Substitution variants of a nanobody against a clostridial DRTGG domain-containing protein

The target was a DRTGG domain-containing protein from Clostridia.

Target sequence: MTVQTLIDSGLFKVQVPGGTSREISKVFCCDLLSIAMSKAPENGAWVTVMGNKNTLAVASLADISCIILAEGIQFQEEELACARSEQIAVFTTELSIFDAGLKIQELLS

Starting nanobody (VHH) sequence: QLQLVESGGGLVQAGGSMRLSCAASRNDGIHSAGWHRQAPGKQRELVAKIGSTSSLYADSVKGRFTISRDNTKNTVYLQMNSLKVEDTAVYYCAASLPGELESYWGQGTQVTVSS

All structures, and the effect of each sequence change, were predicted computationally rather than measured.

The first variant, K49L/S54R (numbered sequentially along the chain), altered two CDR2 residues of the starting nanobody, a baseline with no reliable pose and hence no assignable contacts. The substitutions were predicted to reduce affinity for the target and were not kept. The variant could not be placed reliably either, leaving the cost of moving the positive charge unexplained.

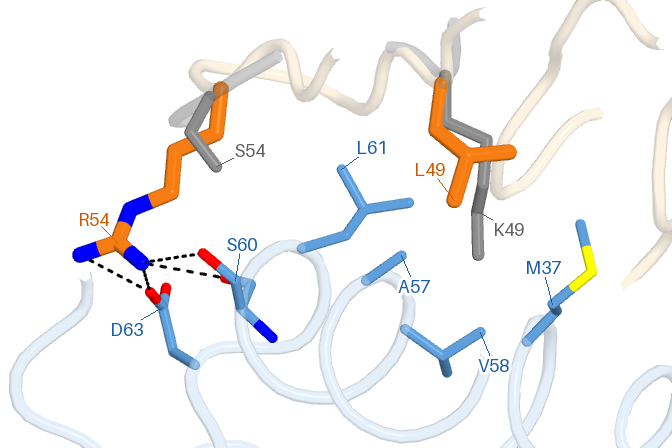
K49L/S54R with target M37, A57, V58, S60, L61 and D63 (old binder laid onto the new pose), with old side chains gray, new ones orange and target residues blue. In every panel, a dashed line is a polar contact in that particular model; the text counts only contacts that most of the models share.

S96F/L101F put aromatic rings at two CDR3 positions that had no defined partners. The pair likely disfavored complex formation and was set aside. The added hydrophobic surface did not settle the nanobody on any site.

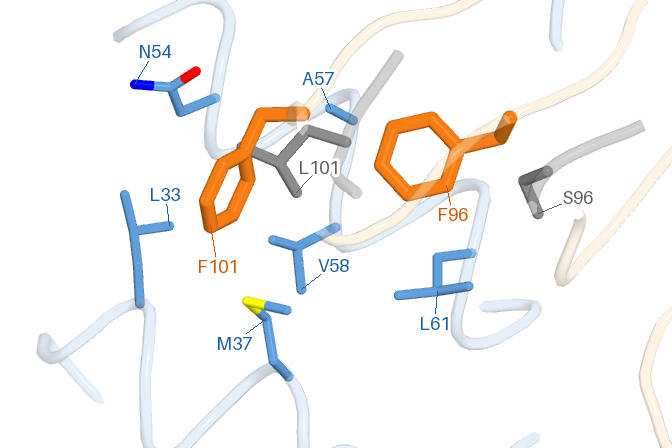
S96F/L101F with target L33, M37, N54, A57, V58 and L61.

H31M/K49H replaced a CDR1 histidine with methionine and the CDR2 lysine with histidine, both at positions with unknown contacts. The computed call was worse. Histidine is shorter than lysine and mostly uncharged, but no dependable pose linked this to the result.

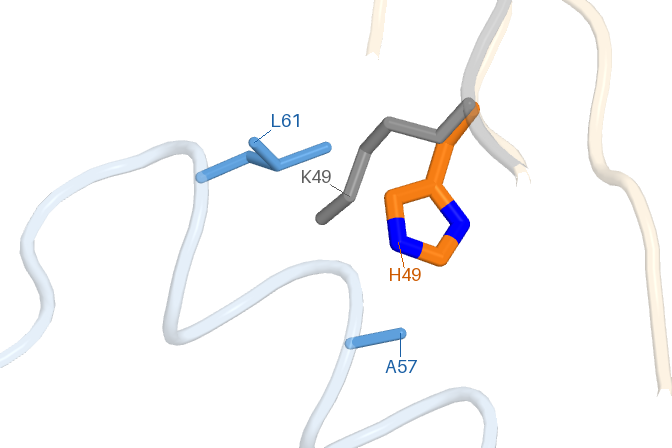
K49H with target A57 and L61, the old binder laid onto the new pose.

L56Y/P98E exchanged a CDR2 leucine for tyrosine and a CDR3 proline for glutamate; neither original residue had an assignable partner. The substitutions lowered predicted affinity. Removing proline may have loosened the loop, although the docking remained too uncertain to say.

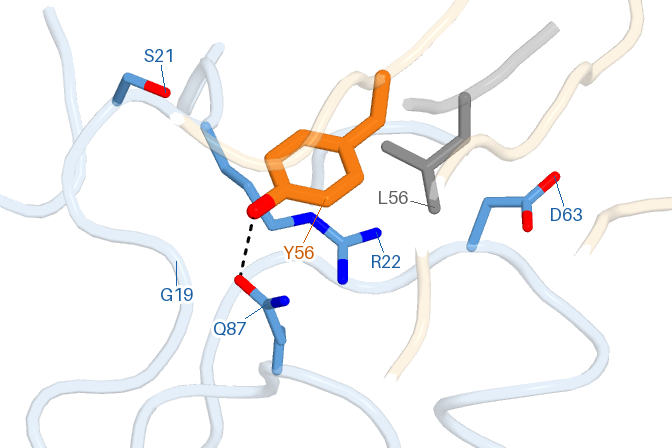
L56Y with target G19, S21, R22, D63 and Q87.

S54L/L56I placed a hydrophobic and a β-branched side chain at CDR2 positions whose contacts were undefined. This combination likely disfavored complex formation. No trustworthy interface emerged to suggest why.

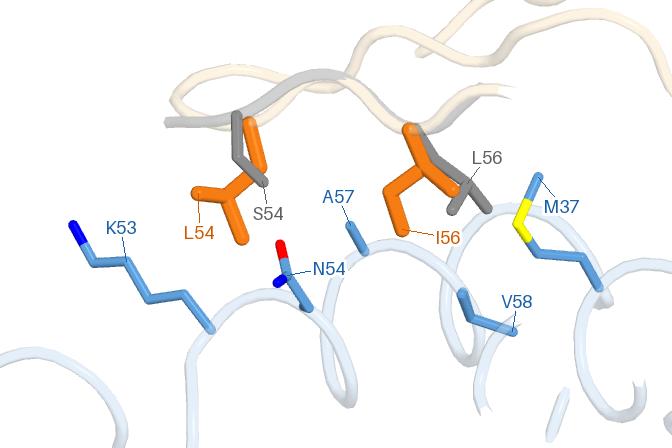
S54L/L56I with target M37, K53, N54, A57 and V58, the old binder superposed on the new pose.

K49N/S54V removed a charge and a hydroxyl from CDR2, neither with an established partner. The prediction for this pair was worse than for the baseline. The orientation of the nanobody stayed unresolved, as did the cause.

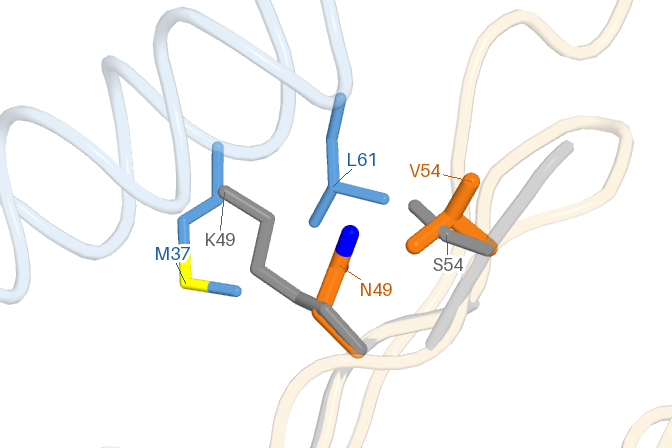
K49N/S54V with target M37 and L61, the old binder laid onto the new pose.

T53N/S54R gave larger polar side chains to two adjacent CDR2 residues, again without known contacts. The substitutions were expected to weaken affinity. An extra positive charge at binder position 54 did not yield a credible pose in this pairing.

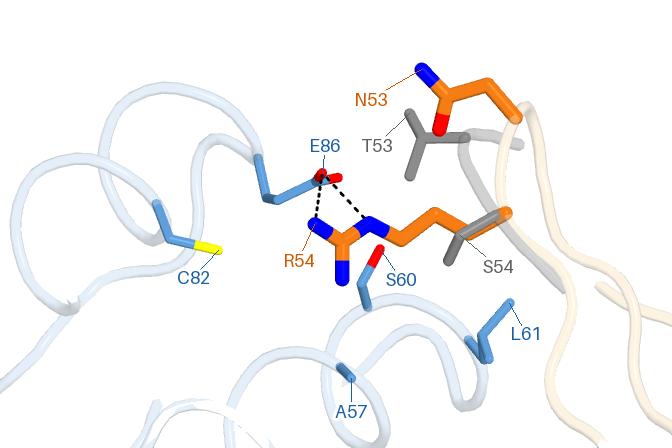
T53N/S54R with target A57, S60, L61, C82 and E86, the old binder superposed on the new pose.

K49T/G99I introduced β-branched residues in place of the CDR2 lysine and a CDR3 glycine, whose partners were likewise undetermined. The change likely hindered complex formation. Isoleucine restricts the backbone more than glycine does, but there was no reliable complex in which to judge that effect.

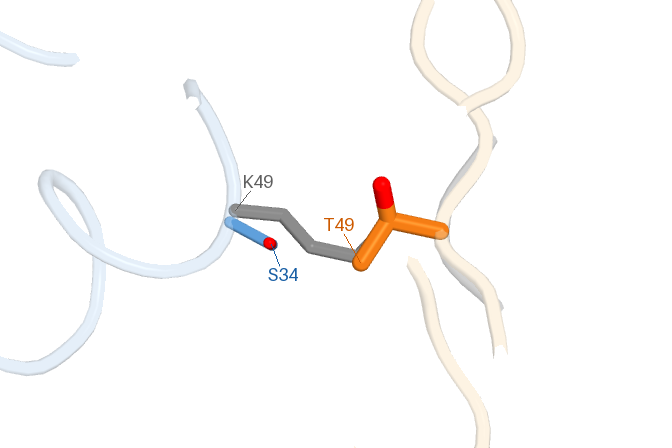
K49T with target S34, the old binder laid onto the new pose.

K49R/A58Q kept the charge at one CDR2 position and added an amide at another, neither having assignable contacts. The computed call was worse, with no dependable pose to account for it. The starting sequence therefore remained the baseline.

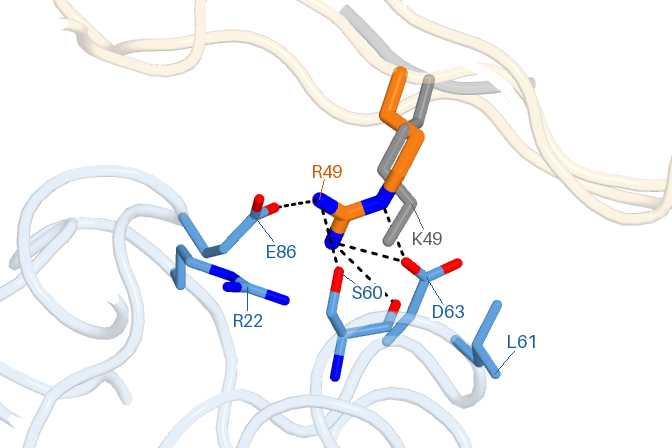
K49R with target R22, S60, L61, D63 and E86.

G51R/S54N replaced a CDR2 glycine with arginine and the nearby serine with asparagine, both without defined partners. The substitutions greatly enhanced predicted affinity, and the variant became the baseline. The nanobody now adopted a well-defined pose, in which its R51 formed a salt bridge with target D63 and a hydrogen bond to the backbone of target A62, while its N54 hydrogen-bonded to target E42. A long cationic side chain plausibly anchored CDR2 to these acidic loop residues in a way glycine could not, although the two substitutions were not tested separately.

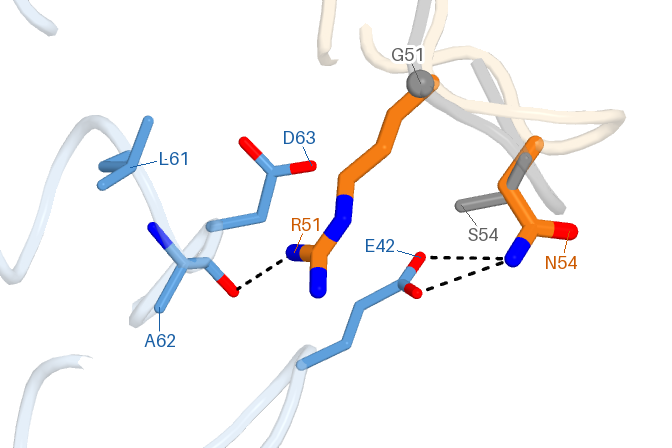
G51R/S54N with target E42, L61, A62 and D63.

K49R/A58L was made on this new baseline, where binder K49 formed a salt bridge with target D63 and hydrogen bonds to the backbone and side chain of target S60, and binder A58 only grazed target Q87. The pair likely left complex formation about unchanged and was not carried forward. R49 preserved the lysine's interactions and added a salt bridge to target E86, and L58 rested against Q87, but binder D59 lost its hydrogen bond to the backbone of target T20. The gains and the loss may have offset each other.

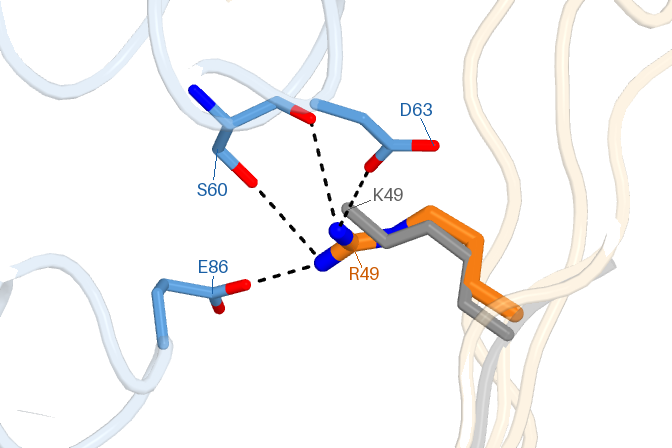
K49R with target S60, D63 and E86.

R51I/N54Q changed the binder arginine that engaged target A62 and D63 and lengthened the asparagine that bonded to target E42. The computed call was far worse, and the baseline was retained. The variant could no longer be placed with confidence. Isoleucine can supply neither a salt bridge nor a side-chain hydrogen bond, which was a likely cause, though the glutamine may have contributed.

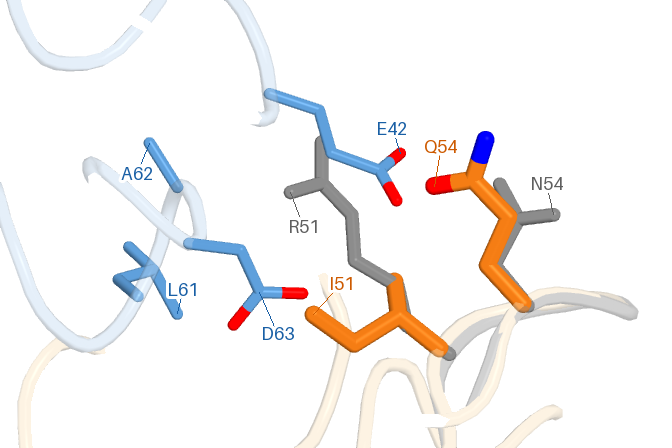
R51I/N54Q with target E42, L61, A62 and D63, the variant laid onto the earlier design's pose.

R51K/S96F swapped the same arginine for lysine and enlarged CDR3 S96, which made only marginal contact with target L61. The substitutions reduced predicted affinity and were dropped. F96 packed against L61, but K51 merely brushed target L61, A62 and D63, and binder H31 lost its hydrogen bond to the L61 backbone. Charge alone thus seemed insufficient at position 51, where the reach and multiple hydrogen-bond donors of arginine may have mattered. A penalty from F96 could not be excluded.

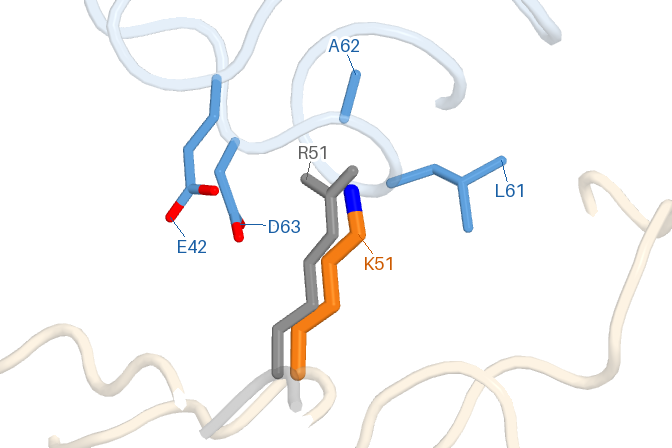
R51K with target E42, L61, A62 and D63.

K49A/L56F truncated the binder lysine that held target S60 and D63 and put an aromatic ring in place of the leucine lying against target R22. The pair likely disfavored complex formation strongly and was rejected. No reliable pose remained. Alanine cannot reproduce the polar interactions of lysine, and phenylalanine may have fitted poorly beside R22, but their shares of the loss could not be separated.

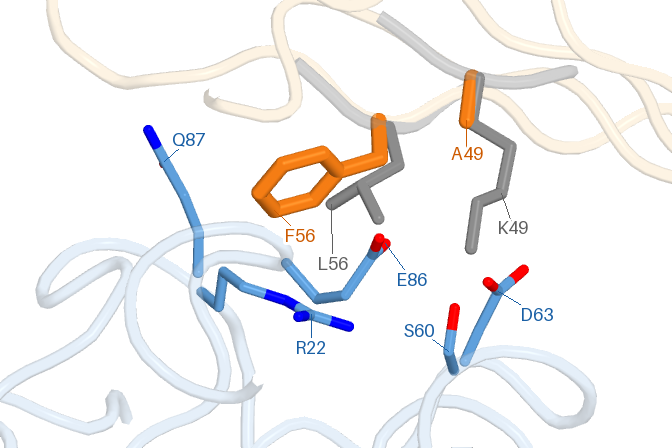
K49A/L56F with target R22, S60, D63, E86 and Q87, the variant laid onto the earlier design's pose.

S96Q/S103Y enlarged two CDR3 serines, of which S96 scarcely reached target L61 and S103 had no persistent target contact. The computed call was better, and the variant became the baseline. Q96 hydrogen-bonded to target S60 and packed against L61, while Y103 hydrogen-bonded to target S60 and E86 and lay against E86. Elsewhere, binder L46 and A58 gained packing with target Q87, and binder H36 lost a hydrogen bond to E86. The longer side chains probably spanned gaps to the target helices that serine left open, offering both packing surface and polar tips.

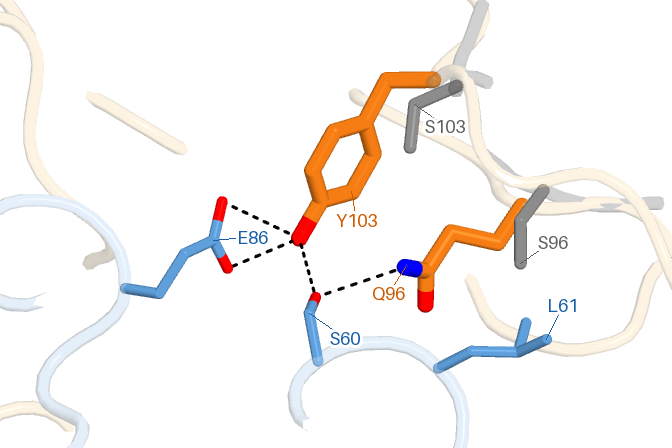
S96Q/S103Y with target S60, L61 and E86.

A33M/N54S enlarged a CDR1 alanine that had no stable target contact and returned binder N54, which bonded to target E42, to the original serine. The substitutions enhanced predicted affinity and were carried forward. S54 kept the hydrogen bond to E42, and M33 made no lasting contact with the target. The backbone of binder D59 gained a hydrogen bond to target Q87, whereas packing was lost between binder Q43 and target A81 and between binder A58 and Q87. These contacts did not clearly explain the gain, though they suggested that asparagine at position 54 was dispensable.

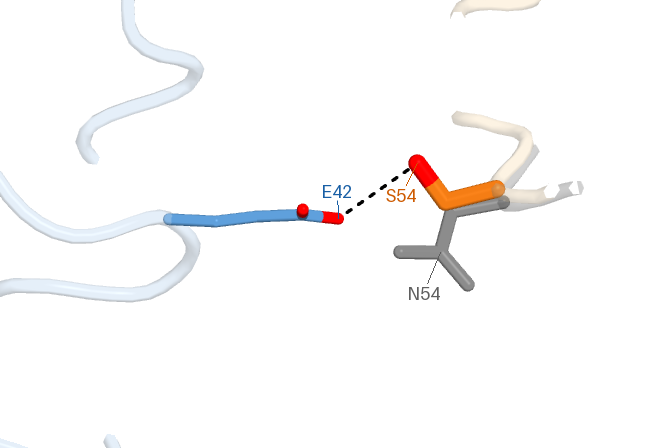
N54S with target E42.

K49H/L101Y altered the binder lysine bonded to target S60 and D63, together with the CDR3 leucine seated on a helical patch of target M37, N54, A57 and V58. The pair likely impaired complex formation severely and was not kept. H49 made a hydrogen bond to D63 but lacked the salt bridge and the bonds to S60, and Y101 retained the patch except for V58. Binder Q43 regained packing with target A81, while binder D59 lost its backbone bond to target Q87. Histidine was probably too short and too weakly charged to replace lysine, and tyrosine may have suited the largely nonpolar patch less well than leucine.

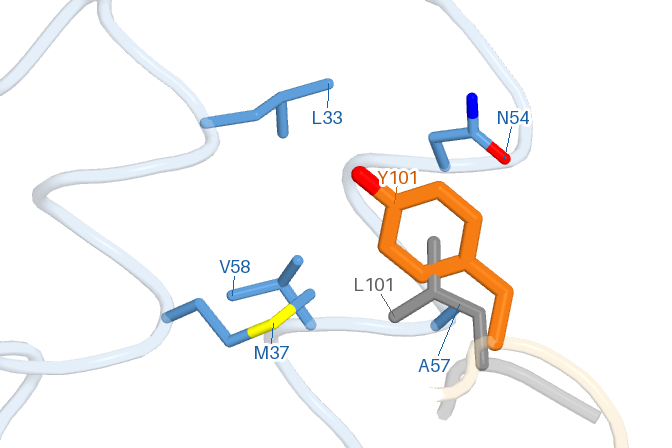
L101Y with target L33, M37, N54, A57 and V58.

The best design overall was the baseline reached with A33M/N54S, which differed from the start by A33M/G51R/S96Q/S103Y. It ranked far above the starting nanobody, and its interface was predicted with confidence.

Final sequence: QLQLVESGGGLVQAGGSMRLSCAASRNDGIHSMGWHRQAPGKQRELVAKIRSTSSLYADSVKGRFTISRDNTKNTVYLQMNSLKVEDTAVYYCAAQLPGELEYYWGQGTQVTVSS

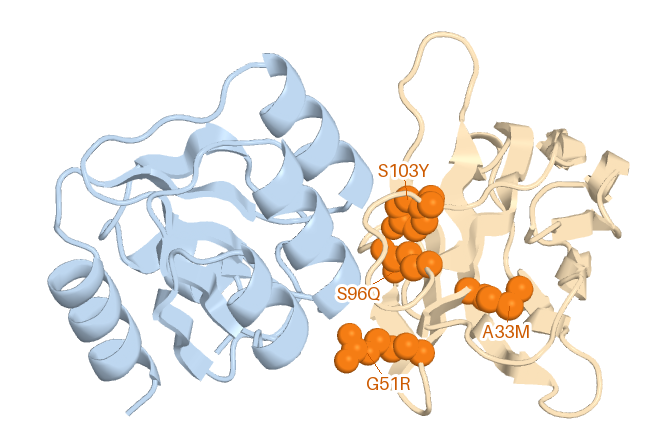
The whole final complex, with the target pale blue, the binder pale orange and the side chains that differ from the start as orange spheres.

Taken together, the predictions favored a binder that met the acidic loop residues of the target with two long, cationic CDR2 side chains. Position 51 was best served by arginine, which in the final design formed salt bridges with target E42 and D63 and bonded to the A62 backbone. Position 49 favored lysine, engaging target S60 and D63, with arginine tolerated alongside A58L once R51 was present. A small polar residue at position 54 sufficed to reach target E42. In CDR3, the predictions favored glutamine at 96 together with tyrosine at 103, combining hydrogen bonds and packing around target S60, L61 and E86. Leucine was preferred at 101, on the helical patch around target V58, and at CDR2 position 56, against target R22.

Supporting contacts in the model came from binder H31 on target L61 and from the framework, where Q43, R44 and L46 lined the target helix bearing A81, S85 and E86, and D59 and K62 met the target loop from G19 to S21. Binder M33 accompanied a gain but had no evident interface role. The predictions disfavored variants with short or uncharged residues at 49, isoleucine or lysine at 51, phenylalanine at 96, or aromatic rings at 56 or 101. Because every substitution was tested as part of a pair, these preferences for individual positions remained inferences.